A binder for this bacterial four helix bundle protein faces a mixed surface, where greasy side chains that favor burial lie among charged and polar groups that need water or a partner. The chemical problem is to cover the first kind without stranding the second.

Target sequence: MNENEMKARTKSFALRILKLIDALPEKRSGRIIANQLGRSGTSVGANYRAVCRARSRADMIAKLGVVEEEADESAFWLEMIPEAKLIPAAQTEALRQEASELTAIMVASRKTLLTRNPKSKFENRKSV

Starting minibinder, 73 residues: DDDDDDDDEDDDDDEDDAEFFRLLFQMPDDFQEDIEDFLEFLSKQSFKSKKDRRKVRRDFMAMLSFLLRMLER

Predicted starting complex, target first:
Amino acid sequence: MNENEMKARTKSFALRILKLIDALPEKRSGRIIANQLGRSGTSVGANYRAVCRARSRADMIAKLGVVEEEADESAFWLEMIPEAKLIPAAQTEALRQEASELTAIMVASRKTLLTRNPKSKFENRKSV
Amino acid sequence: DDDDDDDDEDDDDDEDDAEFFRLLFQMPDDFQEDIEDFLEFLSKQSFKSKKDRRKVRRDFMAMLSFLLRMLER
Repeated sequence: MNENEMKARTKSFALRILKLIDALPEKRSGRIIANQLGRSGTSVGANYRAVCRARSRADMIAKLGVVEEEADESAFWLEMIPEAKLIPAAQTEALRQEASELTAIMVASRKTLLTRNPKSKFENRKSV
Repeated sequence: DDDDDDDDEDDDDDEDDAEFFRLLFQMPDDFQEDIEDFLEFLSKQSFKSKKDRRKVRRDFMAMLSFLLRMLER
């Protein structure tokens, strides 16, 4: 029903990412991660908006794949920050968890759309 | 001092929980495994509160329902 809630969630994620990267130390590793995470984190929001404007099933699935990849990449960079000793894990963990949740949501949604057509109620393909 | 389990956010009348089950009931049966897989994933995640987890699963269902409705057109 409410497409605006996920739009708001992914936009909030993008804004929180922008705020986090502004707090990274001014050294080479911090600059590299800020650049990469800034791109991937904001792309989550931008590409989810594209999902909401998809013009076909194939287009929607492809755009969900992009959101999934960008969210997963963001989770990777968010893991790297405390492991590289740039800022403590306590400051990144909430965003890392959010990136993981967004990834899982996009994976599940794309899998669901790929596996079953809503009109194919009689065909159950179970992966056991 | 509002660390009580029975905060408004955690009671049985939670709006996110009600919406989740309403959407789940409307889903075609052949999506049940995918939904269950996602719920299992969520059960392994750390959340600050049960309300946060209920929000995430409600948002997933709302998003999936919206996407499926778009595809019917």

All structures and binding effects here are predicted by computation, not measured in a laboratory. Each variant is built on the working design, the best so far, and compared with it. Changes always refer to binder residues.

## Variant 1

Q: Is the binder worse after p.Asp30Phe/p.Phe41Leu/p.Met70Asn?

A: Yes, it is predicted to bind worse. In the working design, Asp30 forms a salt bridge with target Arg116, Phe41 grazes target Ser100 and Ala104, and Met70 rests against target Cys52 and Met60. The variant cannot be placed reliably. Losing a charge pair or a greasy contact could explain the decline, but neither is isolated.

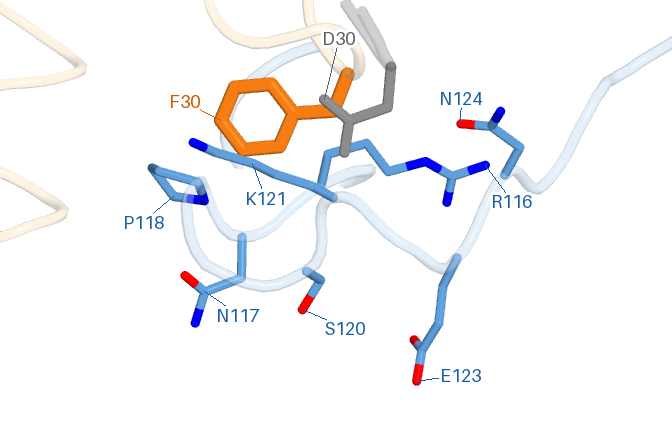
Position 30 with p.Asp30Phe, laid onto the earlier pose near target Arg116, with the old side chain gray, the new one orange and target residues blue. Here and below, any dashes link polar atoms that lie close in one sampled model; the text follows the consensus of the predictions, so the two can differ.

## Variant 2

Q: Does binding survive p.Phe60Glu/p.Ala62Gly/p.Leu67Ile intact?

A: No, predicted binding weakens. Phe60 covers target Ile105 and Ala108, Leu67 meets target Met60, Leu64 and Leu113, and Ala62 only brushes target Met1. The new arrangement is uncertain. A charge on a nonpolar patch is a plausible cost, as are a helix-loosening glycine and a reshaped side chain at 67.

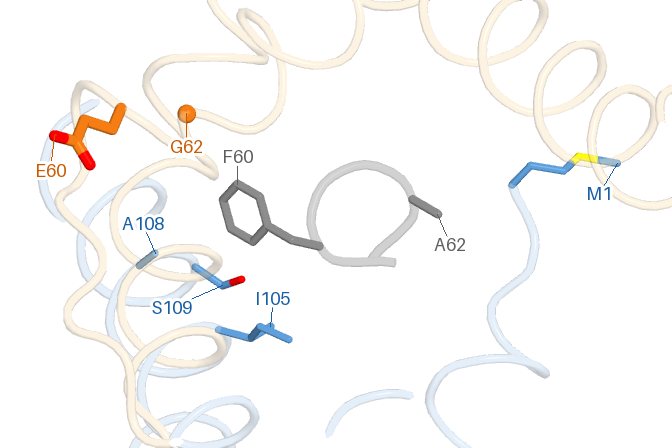
The changes p.Phe60Glu/p.Ala62Gly on the earlier pose, with target Met1, Ile105 and Ala108.

## Variant 3

Q: Does the binder bind the target better with p.Leu67Tyr?

A: No, it is computed to bind worse. No trustworthy pose emerges, but tyrosine's larger, hydroxyl-tipped ring probably fits poorly where leucine nestles among target Met60, Leu64 and Leu113.

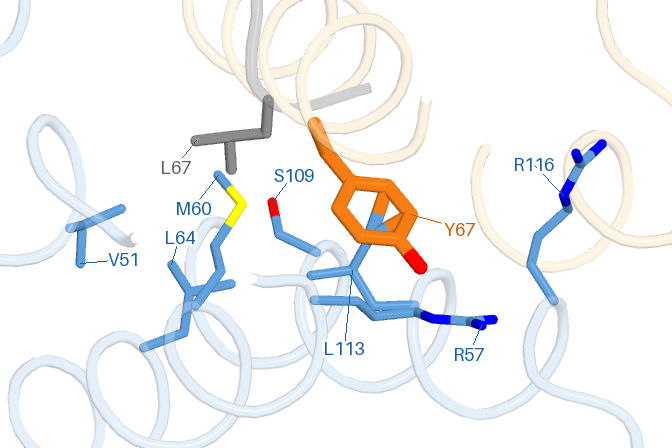
The change p.Leu67Tyr beside target Met60, Leu64 and Leu113.

## Variant 4

Q: Does p.Arg58Glu make a worse binder than the working design?

A: Yes, modelled binding is worse. Arg58, on the binder's third helix, pairs with target Glu5. Glutamate would turn that attraction into repulsion, a likely explanation, although the variant's placement is unresolved.

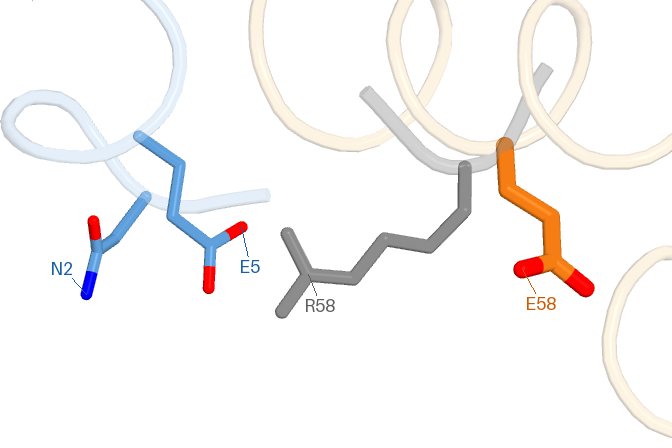
The change p.Arg58Glu with target Asn2 and Glu5.

## Variant 5

Q: Does binding stay intact through p.Asp37Trp/p.Gln45Thr/p.Arg69Met?

A: Yes, it is predicted to be about the same. Position 37 trades a salt bridge with target Lys111 for packing against target Val107 and Ala108. Loop position 45 loses its hydrogen bond to target Gln97, while Met69 finds target Met1 where arginine had no steady partner. Gains and losses may cancel, and the changes are not kept.

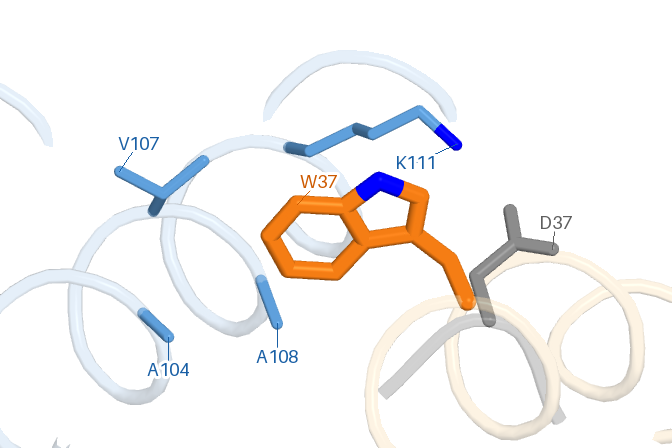
The change p.Asp37Trp with target Val107, Ala108 and Lys111.

## Variant 6

Q: Is binding better with p.Arg58Trp/p.Met63Gln?

A: No, it is computed to be about the same. Trp58 gives up the bridge to target Glu5 and finds no replacement. Met63 lies against target Met6, Tyr48, Ile105 and Met106; Gln63 still touches Tyr48 and Met106 and hydrogen-bonds to target Tyr48 and Ser109. Binder Val56 also gains contact with target Ile105. A polar group seems tolerable here when it has partners, but the working design stays unchanged.

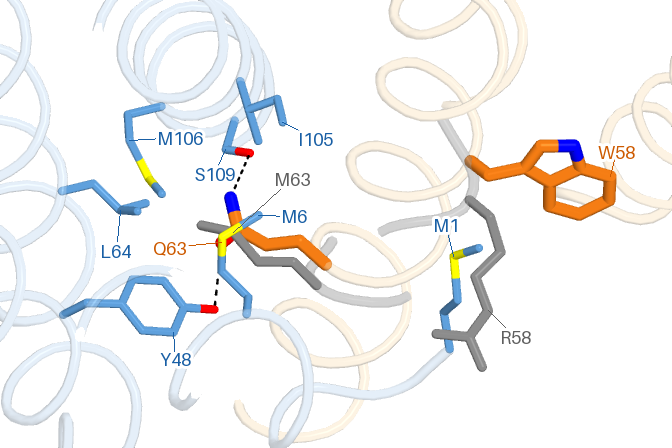
The changes p.Arg58Trp/p.Met63Gln with target Tyr48, Met106 and Ser109.

## Variant 7

Q: Is the binder worse after p.Phe66Arg/p.Leu71Ile?

A: Yes, it is expected to bind worse. Phe66 leans on target Glu3, and Leu71 on target Arg57, Met60 and Leu113. With no dependable structure for the variant, either the lost aromatic ring or isoleucine's different branching could be responsible.

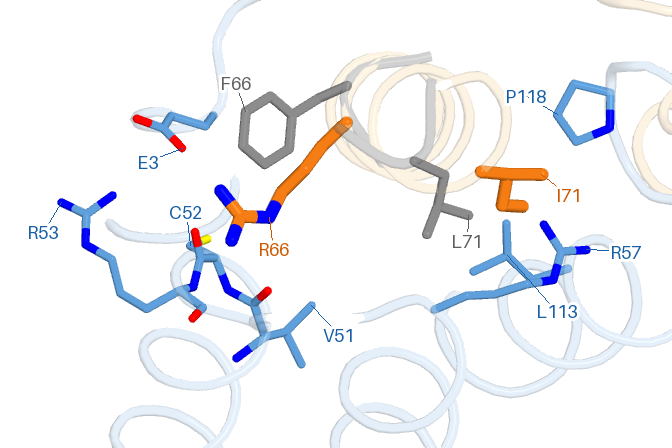
The changes p.Phe66Arg/p.Leu71Ile on the earlier pose, with target Glu3, Arg57 and Leu113.

## Variant 8

Q: Does binding survive p.Phe60Asn intact?

A: No, it weakens in the prediction. The new contacts are uncertain, but small, polar asparagine presumably cannot cover target Ile105 and Ala108 as the phenyl ring does. This single change shows that position 60 matters on its own.

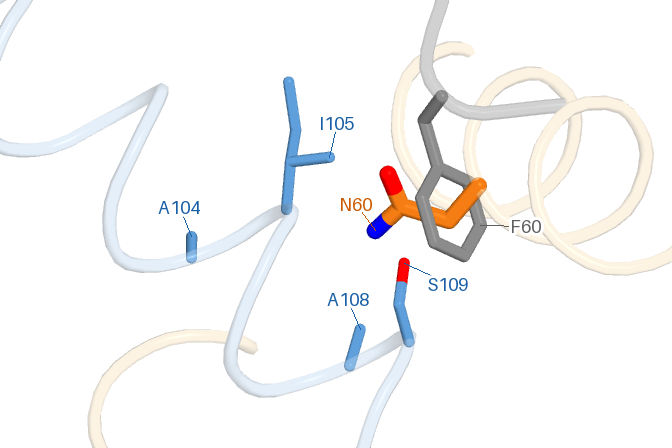
The change p.Phe60Asn facing target Ile105 and Ala108.

## Variant 9

Q: Does the binder bind better with p.Glu33Asp/p.Asp34Lys/p.Leu71Asn?

A: No, modelled binding is worse. Glu33 has no steady partner, whereas Asp34 touches target Thr112 and pairs with target Lys111. The variant has no convincing pose. Lys34 may repel that lysine, and Asn71 may sacrifice leucine's greasy contact with target Met60 and Leu113.

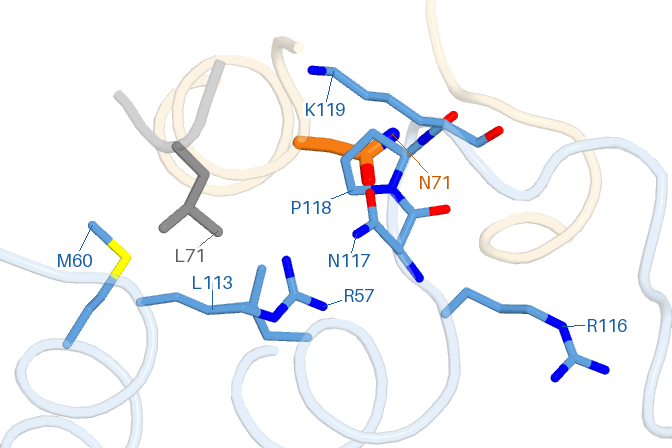
The change p.Leu71Asn on the earlier pose, near target Arg57, Met60 and Leu113.

## Variant 10

Q: Does p.Asp30Gln make a worse binder than the working design?

A: No, it is predicted to bind better. On the binder's second helix, the salt bridge to target Arg116 gives way to a hydrogen bond with that residue's backbone. Glutamine's longer, neutral amide may benefit from a partner less mobile than an arginine tip. Gln30 is carried forward.

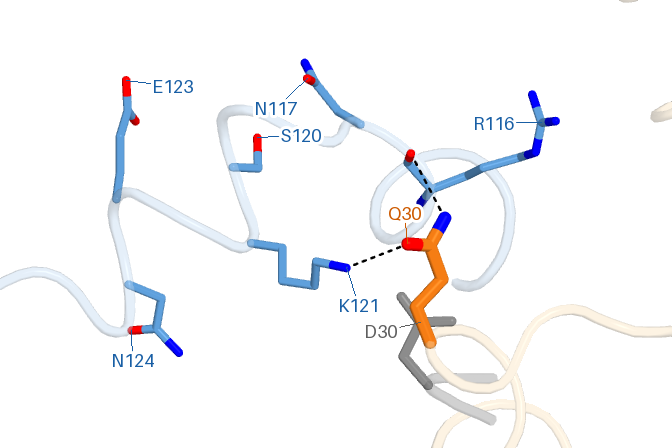
The change p.Asp30Gln near target Arg116 and Asn117.

## Variant 11

Q: Does binding stay intact through p.Asp29Asn/p.Ser46Lys?

A: Yes, and computed binding improves. Position 29 has no steady target contact before or after, and Lys46 loses serine's faint touch on target Gln97. Binder Met63 also slips off target Ile105. These contacts do not explain the gain, though both changes make a very acidic binder less negative. Both join the working design.

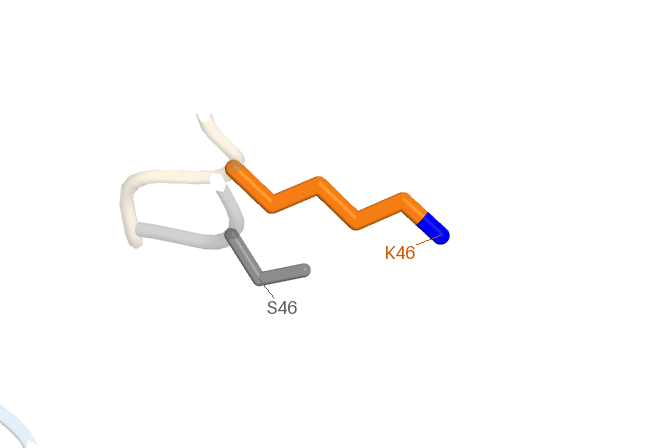
The change p.Ser46Lys, with no target residue near enough to draw.

## Variant 12

Q: Is binding better with p.Gln45His/p.Lys55Arg/p.Leu64Met?

A: No, it is predicted to be far worse. In the working design, Gln45 now lacks a steady partner, Lys55 sits near the like charge of target Arg9, and binder Leu64 rests on target Thr112. The variant cannot be positioned with confidence. Arginine preserves the charge conflict and methionine may disturb the packing, but the cause is unresolved.

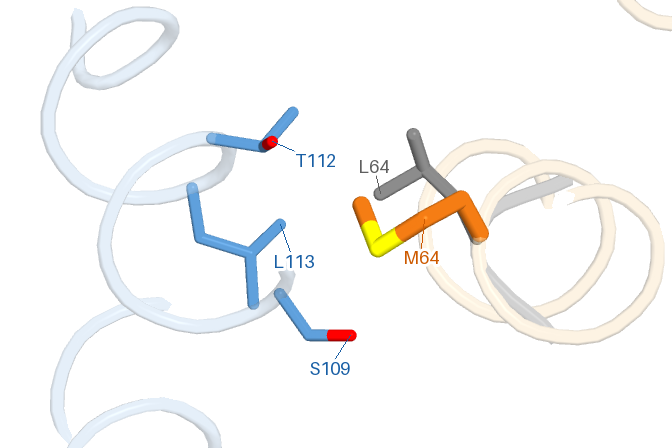
The change p.Leu64Met with target Ser109, Thr112 and Leu113.

## Variant 13

Q: Is the binder worse after p.Asp34Ser/p.Gln45His/p.Val56Thr?

A: No, it is predicted to bind far better. Ser34 gives up aspartate's salt bridge to target Lys111 and hydrogen bond to target Thr115, but fits against Lys111 and hydrogen-bonds to target Thr112. Unlike the unengaged glutamine, His45 lies against target Gln97 and Glu101 and hydrogen-bonds to the latter. Thr56 replaces valine's packing against target Glu101 and Ile105 with hydrogen bonds to target Arg9 and Glu101.

Binder Phe41, Met63 and Leu71 also gain contacts with target Glu101, Ile105 and Leu113, respectively. Giving the target's charged groups polar partners plausibly helps, though no change can take sole credit. All three are kept.

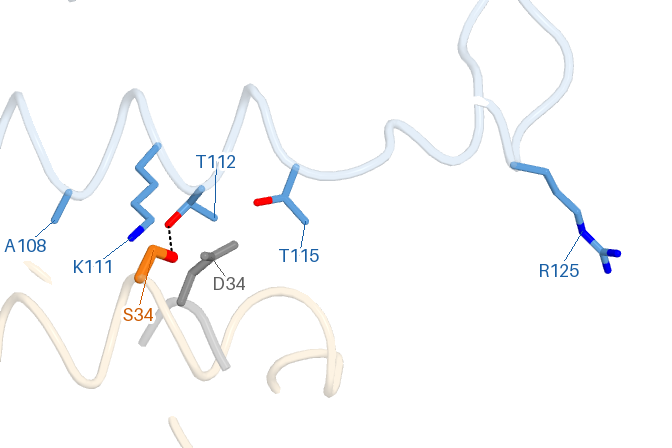
The change p.Asp34Ser with target Lys111, Thr112 and Thr115.

## Variant 14

Q: Does binding survive p.Leu67Val intact?

A: No, modelled binding weakens. Leucine reaches target Val51, Met60 and Leu64; valine keeps Met60 but otherwise meets target Thr112 and Leu113. Despite new contacts elsewhere, binder Met63, Arg69 and Met70 lose target Met106, Met1 and Cys52, respectively. The shorter side chain seems to underfill its site and shift its neighbors, so Leu67 stays.

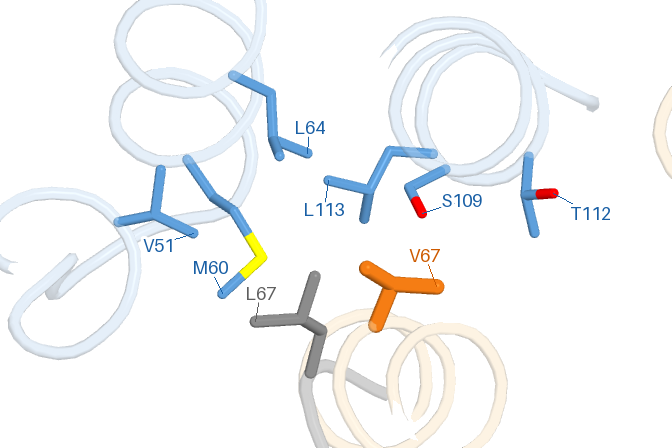
The change p.Leu67Val among target Val51, Met60 and Leu64.

## Variant 15

Q: Does the binder bind better with p.Asp14Glu/p.Lys55Arg?

A: No, it is expected to bind worse. Position 14, on the first helix, has no steady target contact either way. Arg55 keeps lysine's positive charge near target Arg9 and now presses against it, which may increase repulsion. Binder Leu67 also loses target Val51, and Arg69 loses target Met1.

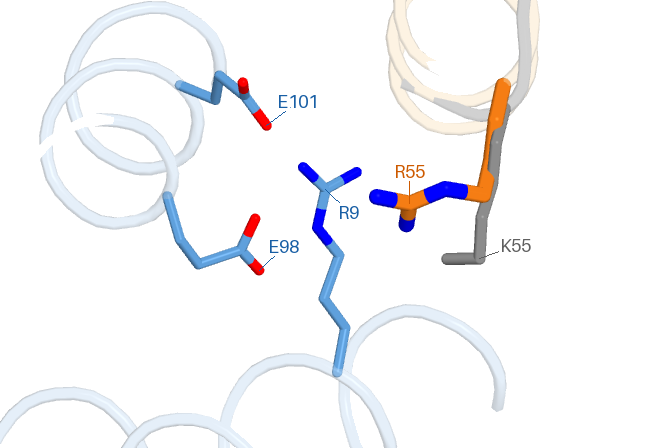
The change p.Lys55Arg with target Arg9, Glu98 and Glu101.

## Variant 16

Q: Is the binder worse after p.Asp17Glu/p.Glu36Leu/p.Leu67Val?

A: Yes, computed binding is far worse. Val67 leaves leucine's partners, target Val51, Met60 and Leu64, for target Ser109, Thr112 and Leu113. Binder Met63, Arg69 and Met70 lose the same contacts as with valine alone, and gains such as a backbone hydrogen bond between binder Lys48 and target Gln97 do not compensate. Positions 17 and 36 have no steady partners before or after, so the contacts do not clearly explain the larger drop.

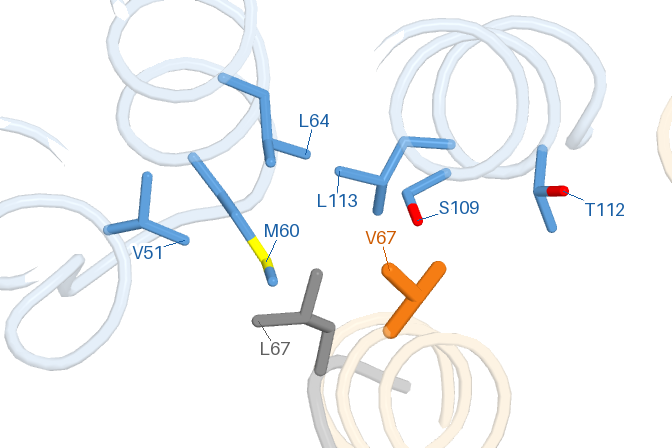
The change p.Leu67Val with target Met60, Ser109, Thr112 and Leu113.

## What the target wants

The best design overall is variant 13, which carries p.Asp29Asn/p.Asp30Gln/p.Asp34Ser/p.Gln45His/p.Ser46Lys/p.Val56Thr. It is predicted to bind far better than the start, with a confidently modelled interface.

Final sequence: DDDDDDDDEDDDDDEDDAEFFRLLFQMPNQFQESIEDFLEFLSKHKFKSKKDRRKTRRDFMAMLSFLLRMLER

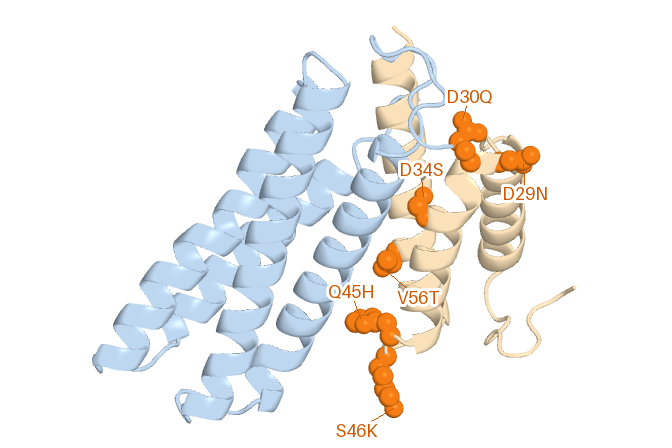
The final complex, with the target pale blue, the binder pale orange and side chains that differ from the start as orange spheres.

The predictions favor a nonpolar face on the binder's third helix. Phe60 covers target Ile105 and Ala108, helped by Phe38 from the second helix, while Leu67, Met70 and Leu71 gather around target Met60. Single changes support phenylalanine at 60 and leucine at 67, where both a larger and a smaller residue fare worse. Met63 packs against target Tyr48 and Met106, though a hydrogen-bonded glutamine appears tolerable.

Around this core, the predictions favor polar side chains: Gln30, which finally rests on target Thr115, and, as a group, Ser34 by target Thr112 with His45 and Thr56 by target Glu101. Binder Glu33 and Asp37 pair with target Lys111, and Asp59 with target Arg9.

They argue against asparagine or, probably, a charge at 60, against tyrosine or valine at 67, and against glutamate at 58 near target Glu5. Arginine at 55, beside target Arg9, also looks unfavorable, although it is only tested alongside other changes.